Researcher: The target is an integron gene cassette protein from Dyadobacter: MAIFKWLTDYDEIITSYIIHDLLESEGMHYVHMEVHLSDSSRLFIREFRQSSRRKYAFHWQKNTGELILRWDNAPHFPGLPNFPHHKHLADSSVEDSYDISLDDVFRYLVSRIR

The starting binder is a nanobody, numbered sequentially along its chain: AVQLQASGGGFVQPGGSLRLSCAASGFIIRFLAMGWFRQAPGKEREFVSYISKDGGSTYYEDSVKGRFTISRDNSKNTVYLQMNSLRAEDTATYYCAADFHAENGIYEGYVDYWGQGTQVTVSS

Co-folded model of the target and the binder:
Amino acid sequence: MAIFKWLTDYDEIITSYIIHDLLESEGMHYVHMEVHLSDSSRLFIREFRQSSRRKYAFHWQKNTGELILRWDNAPHFPGLPNFPHHKHLADSSVEDSYDISLDDVFRYLVSRIR
Amino acid sequence: AVQLQASGGGFVQPGGSLRLSCAASGFIIRFLAMGWFRQAPGKEREFVSYISKDGGSTYYEDSVKGRFTISRDNSKNTVYLQMNSLRAEDTATYYCAADFHAENGIYEGYVDYWGQGTQVTVSS
Repeated sequence: MAIFKWLTDYDEIITSYIIHDLLESEGMHYVHMEVHLSDSSRLFIREFRQSSRRKYAFHWQKNTGELILRWDNAPHFPGLPNFPHHKHLADSSVEDSYDISLDDVFRYLVSRIR
Repeated sequence: AVQLQASGGGFVQPGGSLRLSCAASGFIIRFLAMGWFRQAPGKEREFVSYISKDGGSTYYEDSVKGRFTISRDNSKNTVYLQMNSLRAEDTATYYCAADFHAENGIYEGYVDYWGQGTQVTVSS
């Protein structure tokens, strides 16, 4: 039985996962998970939601620990068009992003891993 | 309602000690990094200390290193600041802070939740 819809929707690229911490209650949502992908890469998921506030960090890396791509909304780059949303590339550069969903991230991963 | 309630402030002689507490209600601190800031009258609020969500990493402003110790008890939803060898320049209102993204410190503009503060006065 899948705890999250995306575990079922993207099972073609998900080989296993680890739940580090999880809370779903009225008015609060928190997820910290590690997802192992079919190309041996890993996606680390942290998402916090309470009231209208959403914080997230989606960190995609090789099994060696080398960054492939990270999406987060830490308010560190105020010059970007969709501040605070941004992504970190493997070359350490930062690009604009948007209020990206975990579903969007998995759709991207499917397109890159096949 | 989300609250961070700081307590434990007071009056102390130079060289003395105080232990501040910051209890959270309306959210669970184990998901966030925690820290302390302070603001003396007429000055900007400044960073004091940081502790990671799992307690494995701490960071201190240089003037308090070796004198102050931050800790957390996630089971009590509380963060602490043990302040030893207090000096007159430590006189300030102390605020606790919580931040989701913080890794090696907390920037004032990035804080997700602020406490109300507790007064520390070190008499000369």

Where do they meet?

Modeller: All structures and binding effects here are computed rather than measured. The site spans target strands and a loop, N73 to H76. In the binder's CDR1, R30 pairs with target D21, and F31 rests on target D21, L23, M28 and Y30. In CDR3, F100 covers target R46, F48, K55 and Y56, H101 and Y110 reach the loop, and D112 pairs with target R53 and K55.

Researcher: Before I order H101F+G105I+Y110D, does it hurt binding?

Modeller: No, it is predicted to help, and becomes the running best. H101 hydrogen-bonds to target N73 and the Y56 backbone; in a shifted pose, F101 spreads across the strands, including target Y30, R46 and F48. D110 exchanges the tyrosine's loop contacts for a backbone hydrogen bond to target K55, while position 105 still makes no lasting contact. Binder K53, D99 and E103 gain salt bridges, though CDR1 loses some contacts. No single mutation can take the credit.

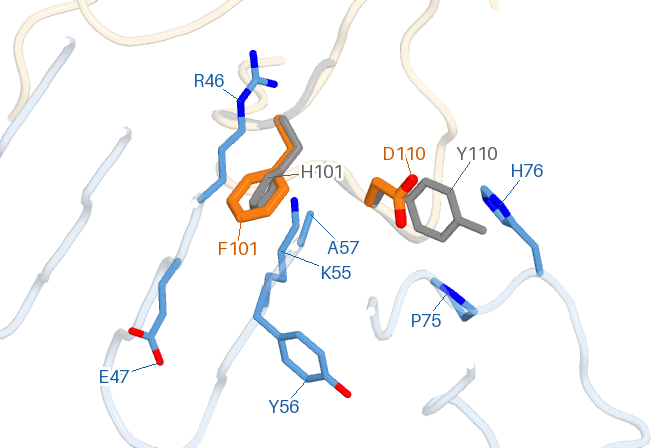
H101F+Y110D, with the old binder overlaid on the new pose, old side chains in gray, new ones in orange and target residues including R46, K55 and P75 in blue. Each close-up shows one of several predicted models, with close polar atoms joined by dashes; some don't hold up in repeat predictions, and the text doesn't count them.

Researcher: How does E103P+Y107R compare with the running best in affinity?

Modeller: It falls far short in the prediction. These CDR3 mutations remove the carboxylate pairing with target R46 and the ring lying against target H76. Either loss could matter, but the variant cannot be placed reliably.

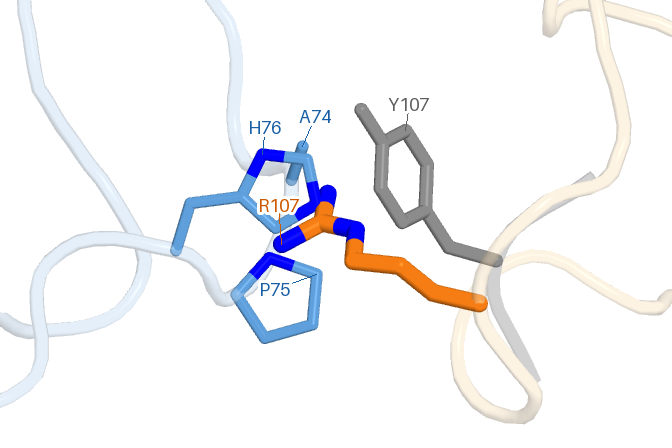
Y107R overlaid on the earlier pose, beside target A74, P75 and H76.

Researcher: Is F101Y+D110E expected to increase affinity?

Modeller: No, a decrease is expected. The ring on the target strands gains a hydroxyl, and the residue bonded through backbone to target K55 lengthens. The resulting pose is uncertain, so contacts cannot tell us which is responsible.

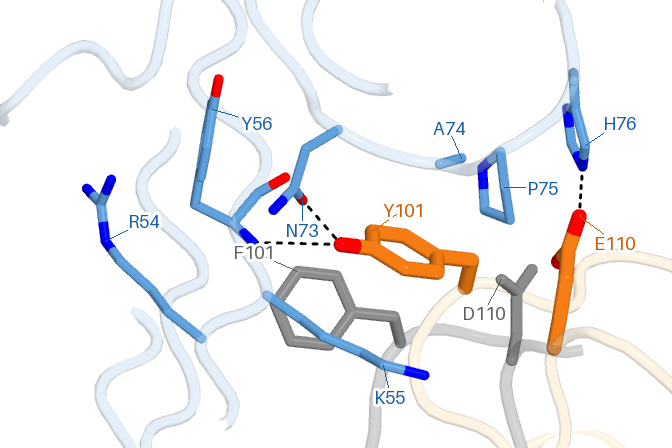
F101Y+D110E near target K55, Y56 and N73 to H76.

Researcher: Following F101E, how does the binder compare with the running best?

Modeller: It is predicted to bind far worse, with no dependable pose. I infer that a flexible, charged glutamate cannot replace the ring's packing against target Y30, F48 and Y56, even with target R46 and K55 nearby.

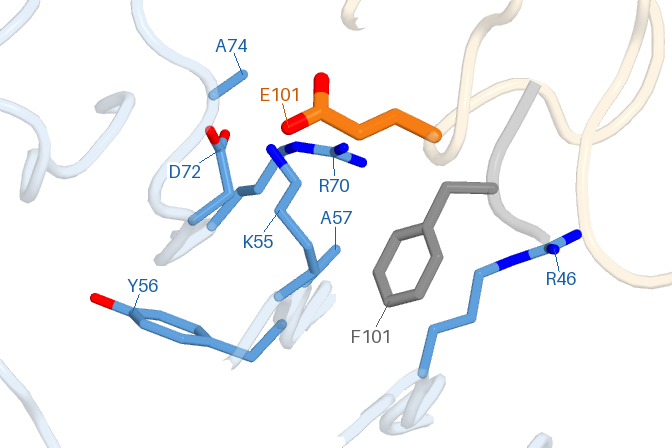
F101E among target residues including R46, K55, Y56 and D72.

Researcher: Describe the binding consequence of Y107R+V111L briefly.

Modeller: A large predicted decline. Binder Y107 lies against target H76, and V111 only grazes target R53; their replacements' contacts are unresolved. Both variants carrying Y107R fare badly, which casts suspicion on the arginine without isolating it.

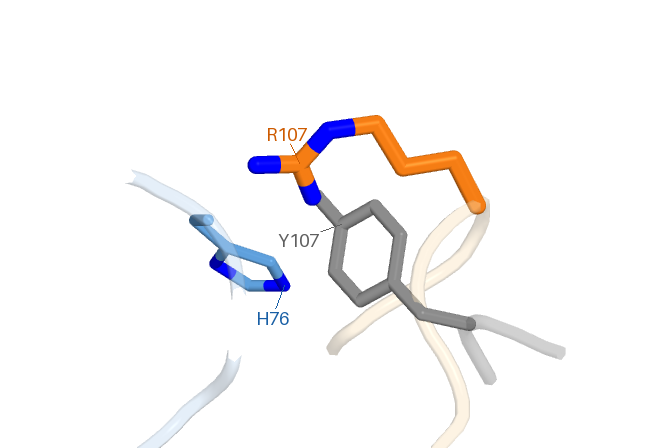
Y107R superimposed on the earlier pose, next to target H76.

Researcher: Before D112L goes on the order sheet, does it hurt binding?

Modeller: No, it is predicted to help greatly, and joins the running best. Aspartate at this CDR3 position forms salt bridges with target R53 and K55. Leucine packs against both, reaches target F48 and makes a backbone hydrogen bond to R53. Arginine and lysine have long hydrocarbon stems, so together with F48 they may offer a largely nonpolar surface. The pose also shifts: binder K53 and D99 lose their salt bridges, while G26 regains target Q50, and I28 and F31 settle on target M28.

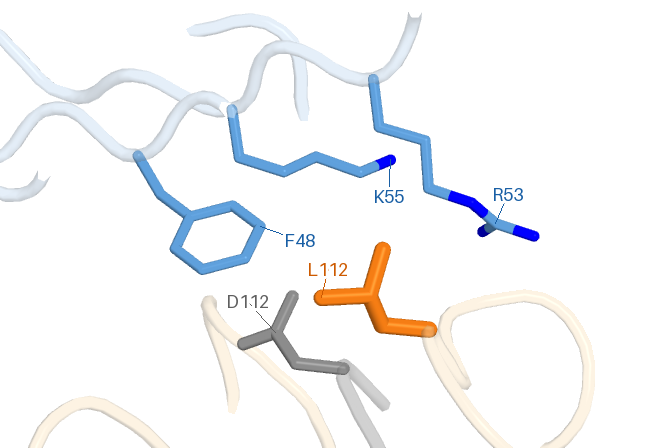
D112L beside target F48, R53 and K55.

Researcher: Where does R30A+F31Y stand against the running best in affinity?

Modeller: Far below it, by prediction. Alanine cannot keep the salt bridge to target D21, and tyrosine adds a polar group to the ring contacting target L23 and M28. Without a trustworthy pose, either explanation remains possible.

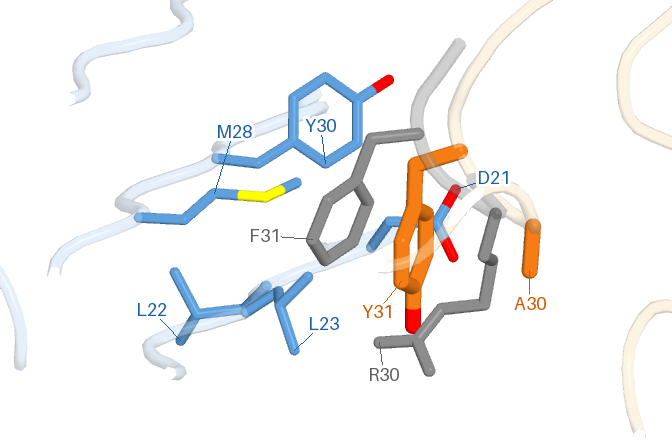
R30A+F31Y near target D21, L23, M28 and Y30.

Researcher: Should we expect A102D to raise affinity?

Modeller: No, a large decrease is expected. Neither residue at this CDR3 position touches the target consistently. Binder Y107 replaces D110 in packing against target H76, but the contacts do not explain so large a drop.

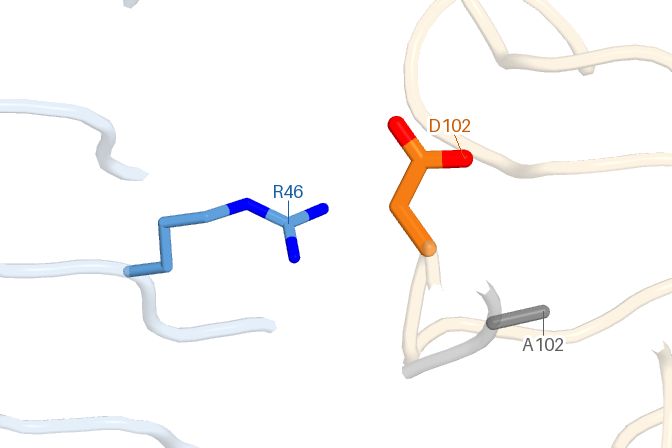
A102D with target R46.

Researcher: With R30L+L112F+Y113A, how does binding compare?

Modeller: It is modelled as far worse, and the pose is unclear. The mutations remove the charge pairing with target D21, enlarge the side chain against target F48, and delete the tyrosine that hydrogen-bonds to target Q50 and leans on target R53. Their effects cannot be separated.

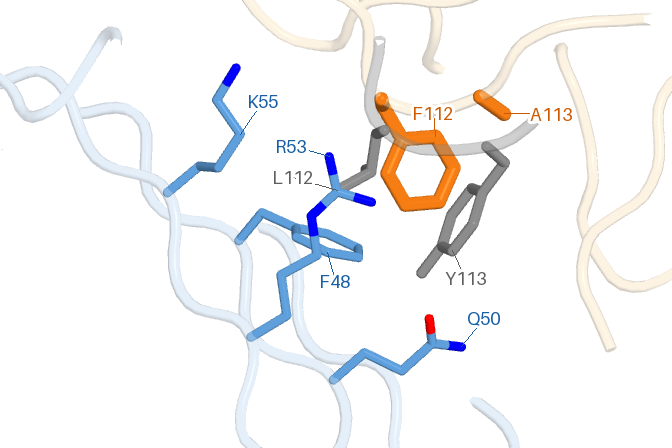
L112F+Y113A beside target F48, Q50, R53 and K55.

Researcher: Sum up the effect of F27H+F31I.

Modeller: A steep predicted decline. Binder F27 only brushes target M28 and Q50, and histidine holds no stable contact. I31 keeps target D21 and L23 but loses M28, Y30 and the backbone hydrogen bond to R46. The pose moves, and binder F100 loses packing too. Isoleucine may lack the ring's reach, although F27H could contribute.

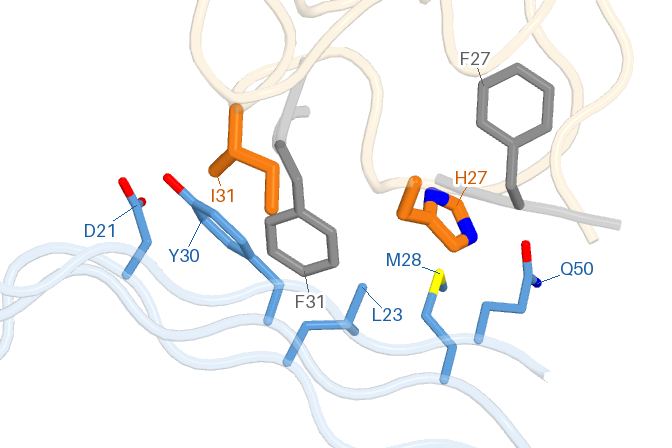
F27H+F31I near target D21, L23, M28, Y30 and Q50.

Researcher: If I order R30K+F100D+Y113T, does binding suffer?

Modeller: Yes, severely, according to the prediction, which settles on no clear pose. Lysine keeps the charge facing target D21, but threonine is probably too short to reach target Q50. Aspartate replaces the ring spanning target R46, E47, F48, K55 and Y56, a plausible cost that this trial does not isolate.

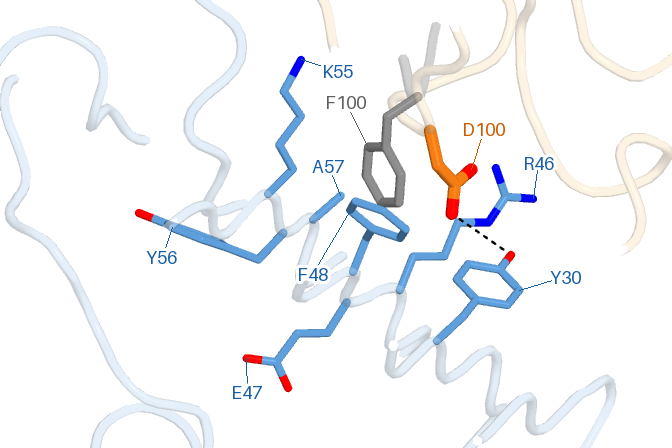
F100D among target residues including R46, E47, F48 and K55.

Researcher: How does the affinity of F31H+K53R+L112D compare with the running best?

Modeller: Its predicted affinity is far lower. F31H and L112D make the packing residues at target L23 and F48 more polar. In CDR2, K53R retains a positive charge at a position close to the likewise positive target R46. The new contacts are too uncertain to assign blame.

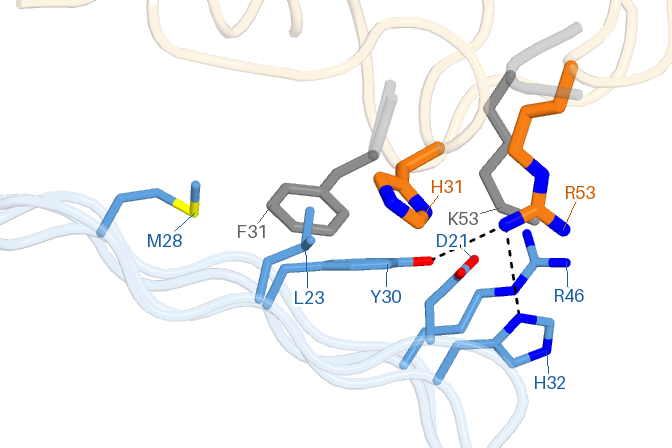
F31H+K53R near target D21, L23, H32 and R46.

Researcher: Is F31H+L112D expected to increase affinity?

Modeller: No, a large decrease is expected even without K53R. In a shifted pose, H31 hydrogen-bonds to target D21 but leaves target M28 and Y30, and binder R30 loses its salt bridge. D112 pairs with target R53 and K55 again but gives up F48. The polar gains apparently do not repay the lost packing.

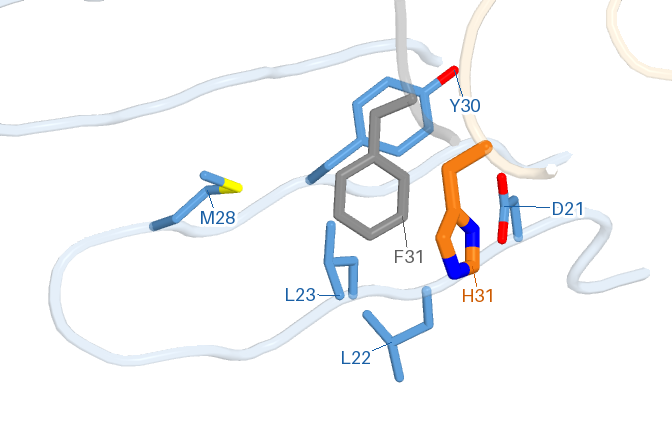
F31H with target D21, L23, M28 and Y30.

Researcher: Following F100Y+N104D+L112D, how does the binder compare?

Modeller: It is computed to bind far worse. The pose shifts, and Y100 touches target Y30 and F48 but loses the phenylalanine's other contacts, including the backbone hydrogen bond to target R46. D112 again trades target F48 for salt bridges, while position 104 has no steady partner before or after. Any of these mutations may contribute.

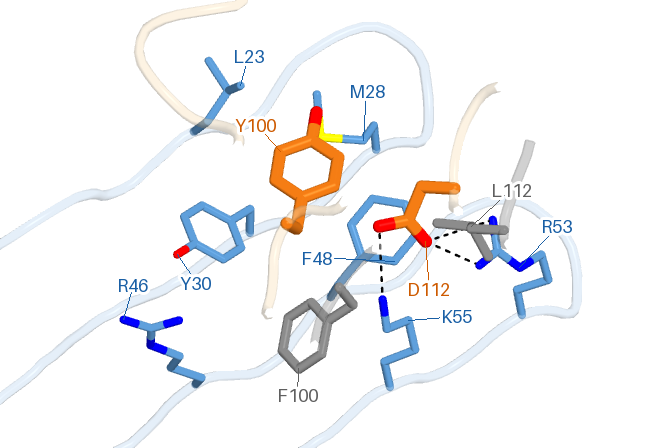
F100Y+L112D near target Y30, R46, F48, R53 and K55.

Researcher: What does I28P+F101H do to binding?

Modeller: A predicted improvement, and both mutations enter the running best. In CDR1, proline keeps isoleucine's contact with target M28 and may stiffen the loop. By this stage F101 lies against target K55, N73 and A74. Histidine packs against target D72, N73 and A74 and hydrogen-bonds to N73 and the A74 backbone, so a polar ring may suit this location. Binder F31 and Y113 also gain target F48. The benefit belongs to the pair, since neither mutation appears alone.

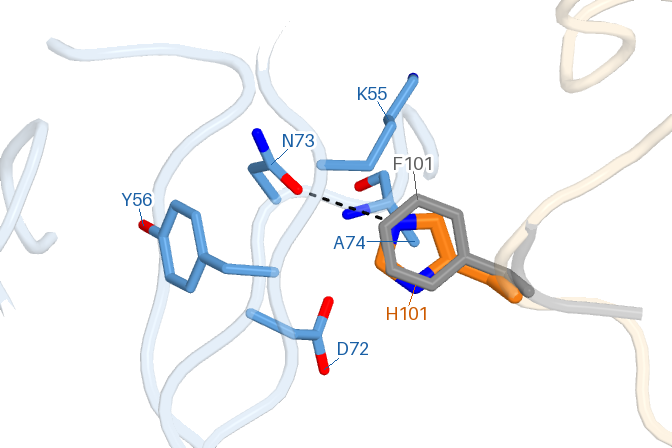
F101H beside target K55, Y56, D72, N73 and A74.

Researcher: Before I order F100Y, does it hurt binding?

Modeller: Yes, predicted binding suffers greatly. Only a hydroxyl is added to the ring lying across target R46, E47, F48, K55 and Y56, yet no reliable pose emerges. The site presumably lacks room or a hydrogen-bond partner for it.

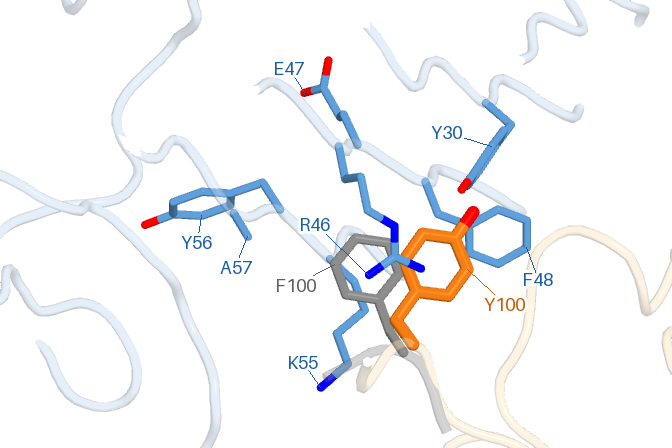
F100Y overlaid on the earlier pose, among target residues including R46, F48, K55 and Y56.

Researcher: How does G109Y compare with the running best in affinity?

Modeller: It is predicted to fall far short. This CDR3 glycine just skims target P75. Tyrosine might crowd that loop or disfavor a backbone shape that glycine allows, but its placement is too uncertain to tell.

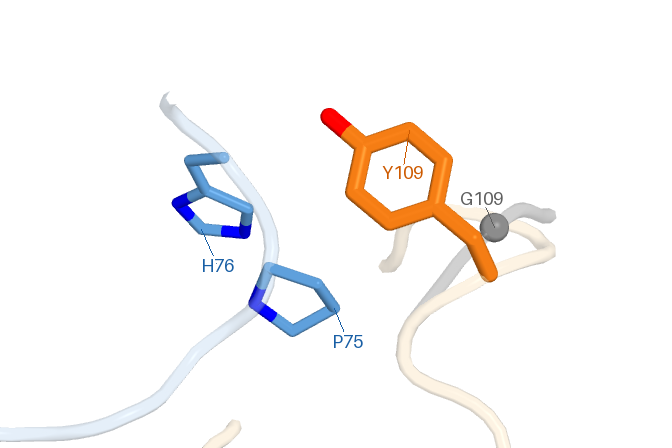
G109Y beside target P75 and H76.

Researcher: Which design ranks best overall?

Modeller: The one carrying I28P+G105I+Y110D+D112L, with position 101 back at histidine. It is predicted to bind far better than the start, with a confidently modelled interface: AVQLQASGGGFVQPGGSLRLSCAASGFPIRFLAMGWFRQAPGKEREFVSYISKDGGSTYYEDSVKGRFTISRDNSKNTVYLQMNSLRAEDTATYYCAADFHAENIIYEGDVLYWGQGTQVTVSS

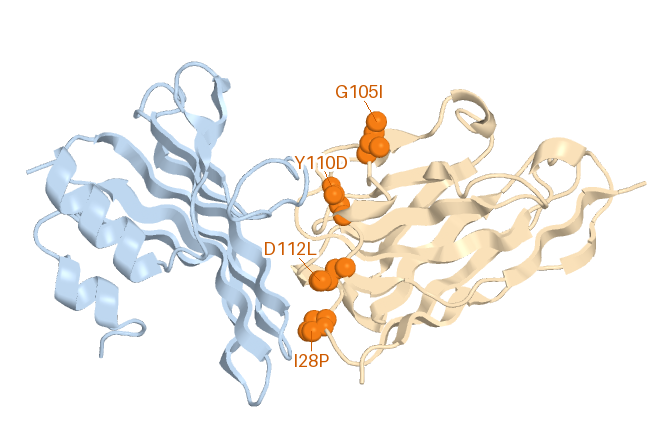
The final complex, with the target pale blue, the binder pale orange and side chains that differ from the start as orange spheres.

Researcher: What does this target want from a binder?

Modeller: The predictions favor nonpolar packing across the strands: binder F31 on target L23, M28 and Y30, binder F100 on target R46, F48 and Y56, and binder L112 on target F48, R53 and K55. Single mutations support phenylalanine over tyrosine at 100 and leucine over aspartate at 112.

Around that core, the favored design sets P28 against target M28 and uses polar side chains: R30 for target D21, H101 for target N73, D110 for target H76 and Y113 for target Q50. Their individual value is less certain, as they are judged from combined mutations.

The predictions argue against glutamate at binder position 101, aspartate at 102 and tyrosine at 109, and less directly against replacing F31 or putting arginine at 107. They also caution against choosing an acid simply because the target is positive nearby: at 112, packing against those basic side chains ranks far above pairing with their charges.